Client: A tyrosine in one of the target's loops meets my binder's fourth helix. The target is the ascorbate-specific PTS system EIIA component from Gammaproteobacteria.

Target sequence: MTIKELLIEADAIQVGVVESDWQRVIKLAARPLEAKGFISTEYSQAVIDNTLNHGAYYVFDEGIAIPHARPECGVRRNCFSLVVLEKPIPFADSEKADIVIMFGARDSNAHIEEGIRSIVALLDNNDTMAKLRMARSREEVVALL

Starting binder, an 80-residue minibinder: MKTAEEKIDEIIEKYAKDEEDKKLMKEIVDALKNKFEEIVGKELFEKYKDTKIWVVFVRSFLVMYETEEEKEKLLKKLKQ

Here is the predicted structure of the unmutated complex.
Amino acid sequence: MTIKELLIEADAIQVGVVESDWQRVIKLAARPLEAKGFISTEYSQAVIDNTLNHGAYYVFDEGIAIPHARPECGVRRNCFSLVVLEKPIPFADSEKADIVIMFGARDSNAHIEEGIRSIVALLDNNDTMAKLRMARSREEVVALL
Amino acid sequence: MKTAEEKIDEIIEKYAKDEEDKKLMKEIVDALKNKFEEIVGKELFEKYKDTKIWVVFVRSFLVMYETEEEKEKLLKKLKQ
């Protein structure tokens, strides 16, 4: 399944989000995945703990964050959640990000496959990223993907 | 501009605890590259192996699997 199909399945596209606390953003991104049973209720805290323990290594200069934790921390299905923030924020001490793509992978092979095929194709297109930042509805995001 | 390979080498040099850890980290990176090519095929591997996303995913494995025991278990899984 594509990242578009996985986002739609999880009903996990949120745009125009106003939040300055990166821990709350992670919880917000996790909420639709929890509601569908794709991740356990412990996964979002595992993502927060991973960030606190190891830093926000998943934040890019282009303003993209890809928060995640180990599959063992409560991933039940491969899944993605997209949050587009009104204003970029730092994750812990990172550079700022306004495009947040949380993912959960069931194992290390899924981590490689889903992360590389889905996210790289999306993020190597600067035009797509610019349009995502201007999107004002779920439907606009779906049309871009 | 640094290549993805050069960036990964810097990550290993910066975070390796000793020479044994450095050797194990290099083995994991090689196993990840092999698994990546196996999963996506040669054409896509050549296209994406020098990307920032690839660097982030390599770093995630090196960061999340910190102890020698965790790295050895990961390496066994990657070679299956």

Consultant: That is the target's Tyr57. The binder also covers a largely hydrophobic target helix bearing Ile112, Ile116 and Val120. All structures and binding changes here are computed predictions, not measurements.

Client: Does the binder attach better after R59F?

Consultant: No, it is predicted to attach about as before. The binder's Arg59, in helix 4, lies against the target's Tyr57, and phenylalanine does likewise, so a ring may substitute for arginine's flat tip. The starting binder remains the working design.

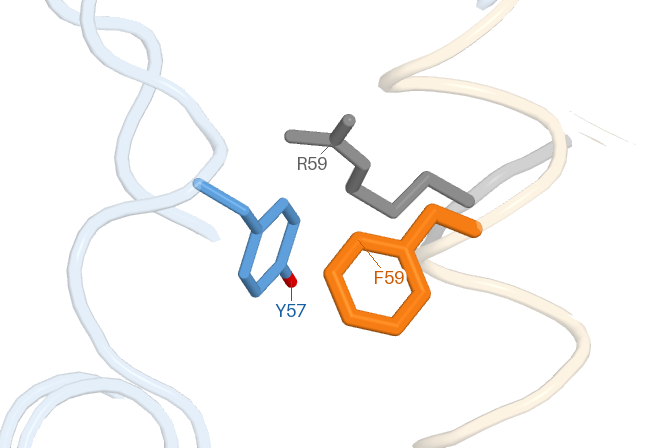
R59F beside the target's Tyr57, with the old side chain gray, the new one orange and target residues blue. Dashes in these pictures mark polar contacts in a single prediction; the description keeps to bonds found in a majority of the models.

Client: Is the binder improved by M64V?

Consultant: It appears so in the prediction. Methionine, late in helix 4, touches the target's Asn50, His68, Ala69 and Arg70, with a backbone hydrogen bond to Arg70. Valine gives up that bond and rests on Tyr57 and Arg70. A compact side chain may let the helix seat better. M64V enters the working design.

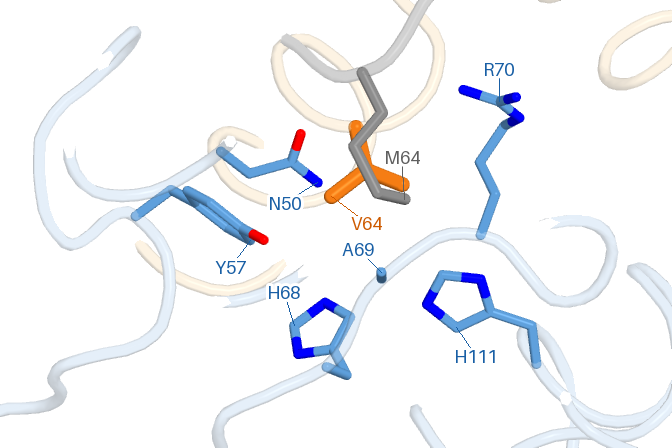
M64V among the target's Tyr57, His68, Ala69 and Arg70.

Client: Does I53N outperform the working design?

Consultant: Yes, it is predicted to. Isoleucine, early in helix 4, touches the target's Phe60, Ile119 and Leu123. Asparagine loses Ile119 but hydrogen-bonds to the backbone of the target's Asp61, so an amide seems to suit this border between hydrophobic patch and polar loop. The binder's Arg59 also gains a hydrogen bond to the target's His54 backbone. I53N is kept.

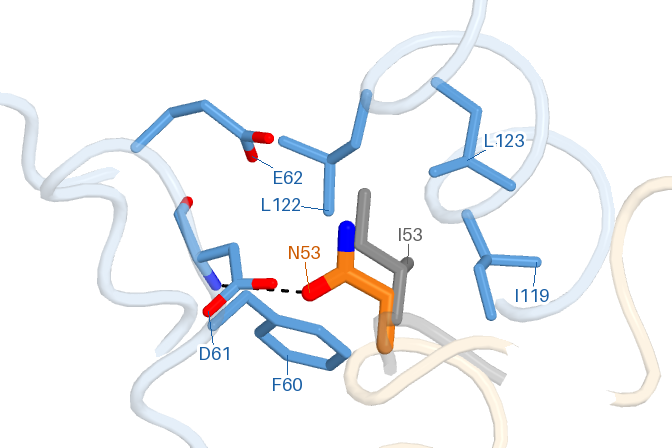
I53N near the target's Phe60, Asp61, Ile119 and Leu123.

Client: Would K77L make binding worse or better?

Consultant: Better, by prediction. Lysine in helix 5 only grazes the target's Ser108, Asn109 and Ile112. Leucine settles against Ser108 and Asn109, and the binder's Tyr65 gains a hydrogen bond to Ser108. A less flexible, nonpolar side chain probably closes this edge more snugly. K77L joins M64V and I53N in the working design.

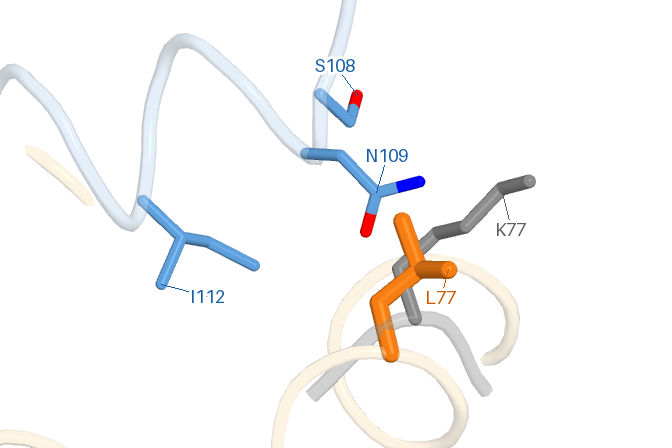
K77L beside the target's Ser108, Asn109 and Ile112.

Client: Does K35R make it attach better?

Consultant: No, predicted binding is about the same. Lysine in helix 2 lies across the target's Ile112 and Ile116. Arginine keeps Ile116 and trades Ile112 for a salt bridge to Glu113, apparently an even exchange. Lysine stays.

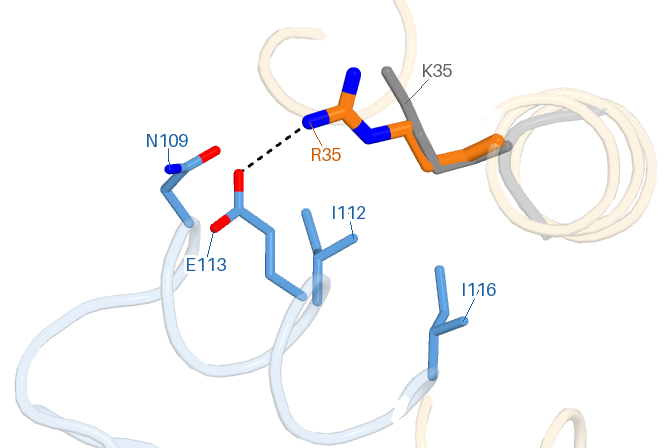
K35R with the target's Ile112, Glu113 and Ile116.

Client: Is V64L an improvement?

Consultant: It appears not; the prediction hardly moves. In the working design, valine touches the target's Tyr57, Ala69 and Arg70. Leucine keeps these and reaches Asn50, so there seems to be room for it but no reward. Valine stays.

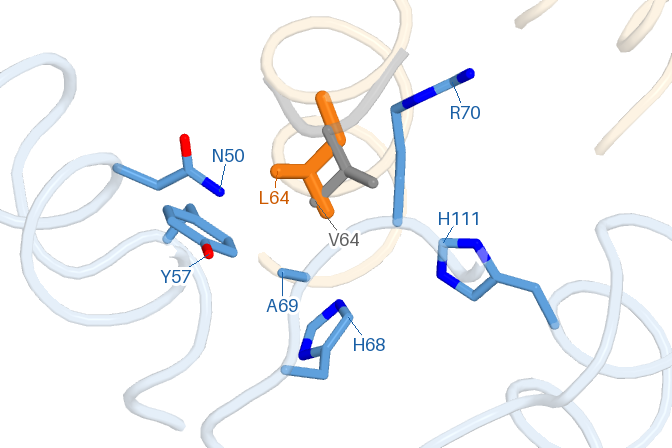
V64L among the target's Asn50, Tyr57, Ala69 and Arg70.

Client: Does the S60T variant beat the working design?

Consultant: No, it is predicted to underperform badly. Serine, midway along helix 4, sits against the target's Tyr57. Threonine also touches Tyr58 and His68, while the binder's Arg59 moves its hydrogen bond from the backbone of His54 to that of Tyr57. The added methyl probably crowds a tight spot, so serine remains.

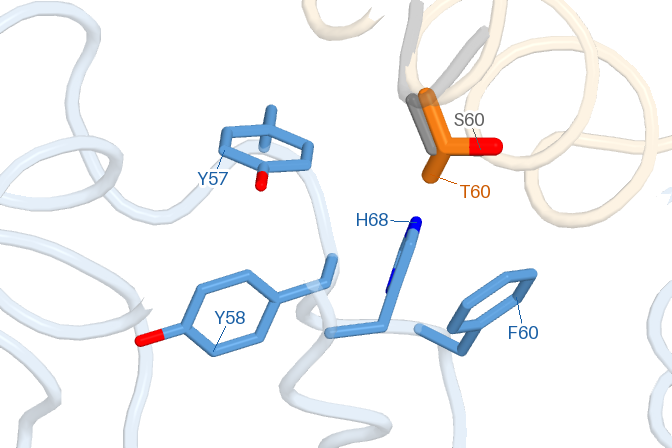
S60T beside the target's Tyr57, Tyr58 and His68.

Client: Would S60K hurt or help?

Consultant: It hurts greatly in the prediction. Lysine keeps serine's contact with the target's Tyr57, reaches His68 and hydrogen-bonds to His111, while the binder's Val64 loses the target's Ala69. As with threonine, bulk is the likely problem, and burying a charge may add to it. The change is dropped.

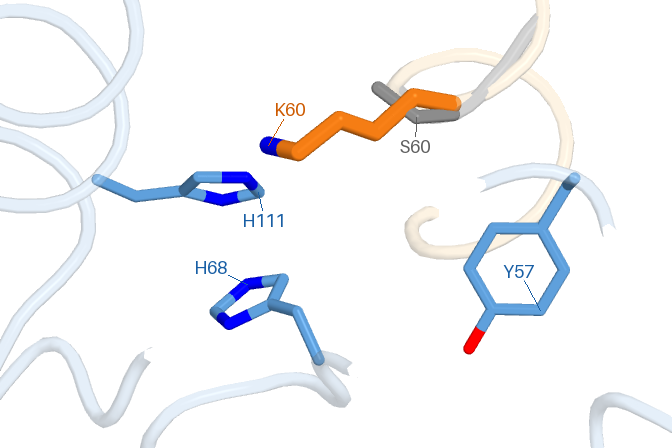
S60K with the target's Tyr57, His68 and His111.

Client: Is attachment better after R59K?

Consultant: No, it is expected to be much as before. Arginine rests on the target's Tyr57 and bonds to the His54 backbone, whereas lysine only brushes both. That suggests the hydrogen bond is dispensable. Arginine stays.

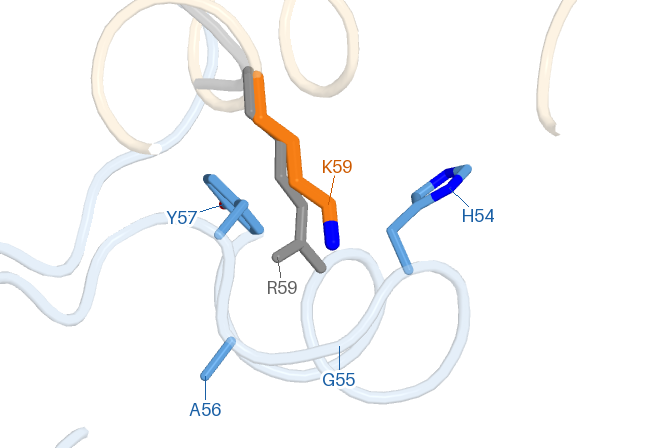
R59K near the target's His54 and Tyr57.

Client: Does R59I improve the binder?

Consultant: It appears not; predicted binding worsens sharply. Isoleucine loses arginine's hold on the target's His54 and Tyr57 and finds no lasting contact. The binder's Val64 and Glu70 also lose the target's Ala69 and Arg70, respectively. Since lysine manages with little contact, I suspect that branching close to the backbone disturbs how the helix sits. The change is discarded.

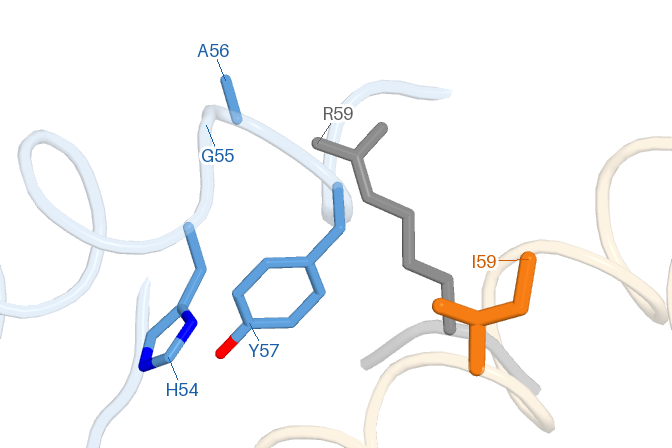
R59I near the target's loop from His54 to Tyr57.

Client: Does F36W outperform the working design?

Consultant: No, it falls short in the prediction. Phenylalanine in helix 2 rests on the target's Ile116. Tryptophan spreads to Ile119 and Val120 as well, but its larger ring may fit poorly between the helices. Phenylalanine stays.

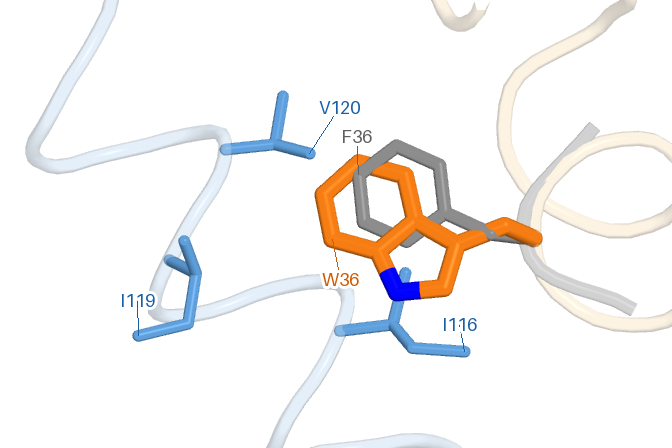
F36W against the target's Ile116, Ile119 and Val120.

Client: Would K35N be worse or better?

Consultant: Worse, as modelled. Lysine's long hydrocarbon stem covers the target's Ile112 and Ile116, which asparagine scarcely reaches. It is probably too short and polar for that surface, and is not kept.

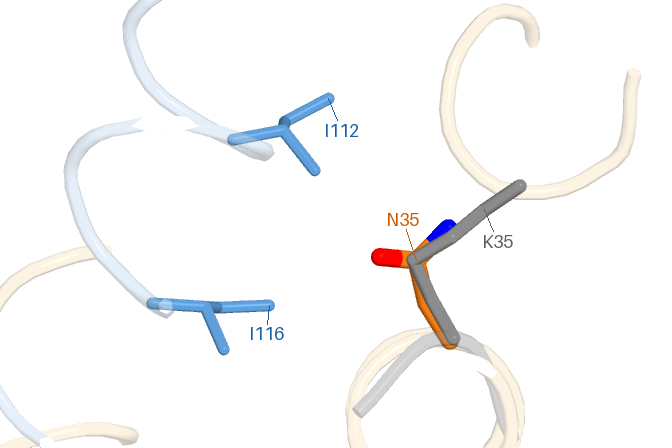
K35N beside the target's Ile112 and Ile116.

Client: Does the binder attach better with F36Y?

Consultant: No, it is predicted to attach less well. Tyrosine keeps the contact with the target's Ile116 and adds Val120, but its hydroxyl may be unwelcome among hydrophobic side chains. The binder's Arg59 also loses its bond to the target's His54. The working design is unchanged.

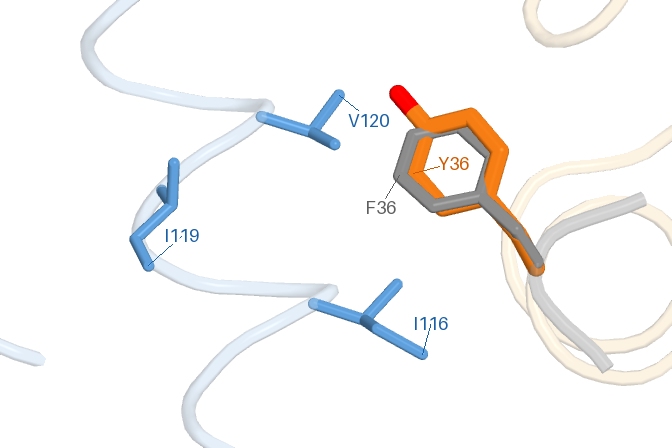
F36Y against the target's Ile116, Ile119 and Val120.

Client: Is the binder improved by K35Q?

Consultant: It appears not; modelled binding weakens. Glutamine holds the target's Ile112 but loses Ile116, which both lysine and arginine reach. Length seems to matter, and positive charge near the target's Glu113 may too. Lysine remains.

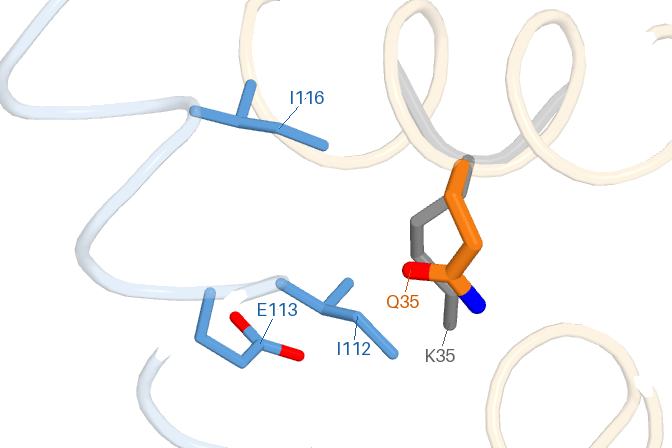
K35Q with the target's Ile112, Glu113 and Ile116.

Client: Does F36L beat the working design?

Consultant: No, it is predicted to underperform. Leucine touches the target's Ile116 just as phenylalanine does, so that contact does not explain the result. The binder's Leu44 and Leu77 lose the target's Val120 and Asn109, respectively, hinting that the ring supports the surrounding packing. Phenylalanine is retained.

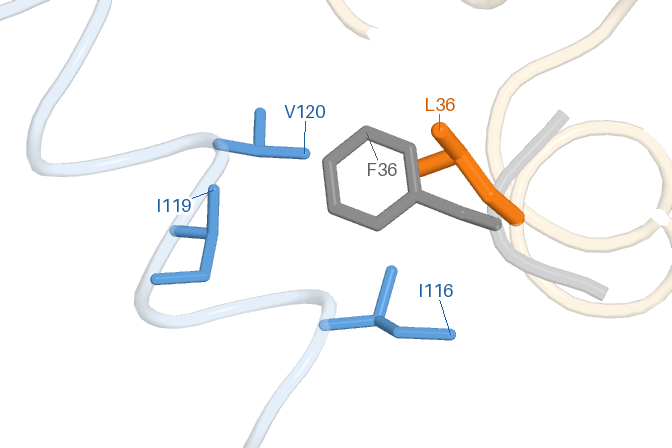
F36L near the target's Ile116, Ile119 and Val120.

Client: Would V64A weaken or strengthen binding?

Consultant: Weaken it, by prediction. Alanine keeps the target's Tyr57 but loses Ala69 and Arg70, probably leaving the space underfilled. Farther off, the binder's Lys35 gains a salt bridge to the target's Glu113, while its Lys47 loses one to Asp124 and its Asn53 loses the bond to Asp61. Valine stays.

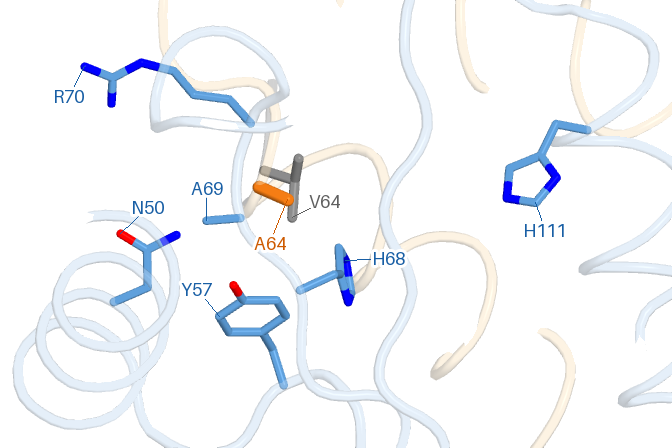
V64A among the target's Tyr57, Ala69 and Arg70.

Client: Does it attach better after V64M?

Consultant: No, it is predicted to attach far less well. Restoring methionine keeps valine's contacts, adds the target's His68 and His111, and recovers the backbone bond to Arg70. As in the earlier step that removed it, its broader reach does not pay, perhaps because it wedges into the histidines. Valine remains.

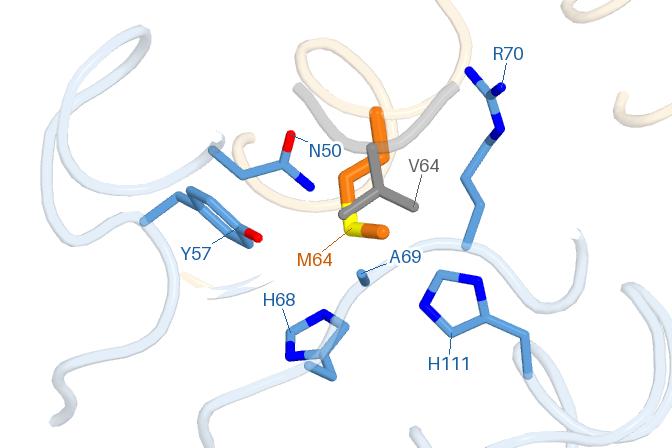
V64M among the target's Tyr57, His68, Arg70 and His111.

Client: Which design comes out best?

Consultant: The one carrying M64V, I53N and K77L. It is predicted to bind far better than the start, with a confidently modelled interface.

Final sequence: MKTAEEKIDEIIEKYAKDEEDKKLMKEIVDALKNKFEEIVGKELFEKYKDTKNWVVFVRSFLVVYETEEEKEKLLKLLKQ

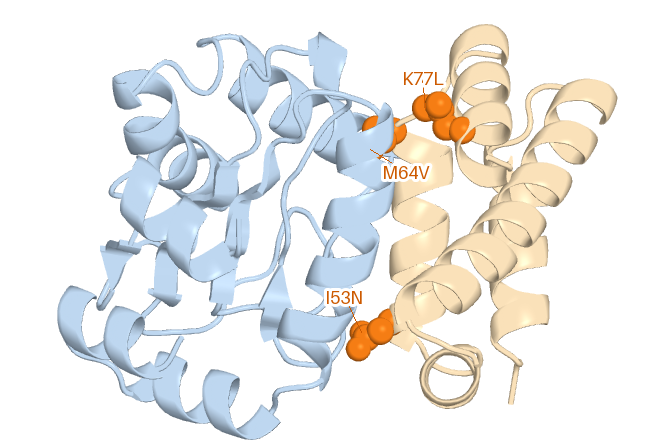
The whole final complex, with the target pale blue, the binder pale orange and side chains that differ from the start as orange spheres.

Client: What does this target want from a binder?

Consultant: The predictions favor a close fit over extra contacts. Facing the target's Tyr57 loop, they favor a small serine at binder position 60 and a medium, branched hydrophobic residue, valine or leucine, at 64. Position 59 accepts arginine or lysine, and phenylalanine in the starting design.

Along the target's hydrophobic helix, they favor phenylalanine at binder position 36 and a long, positive side chain at 35. The binder's Phe57 and Phe61 also cover that helix, though no step varies them. At the edges, they favor asparagine at 53, bonding to the target's Asp61 backbone, and leucine at 77, against its Ser108 and Asn109.

The predictions argue against threonine or lysine at 60, isoleucine at 59, methionine or alanine at 64, amides at 35, and tryptophan, tyrosine or leucine at 36.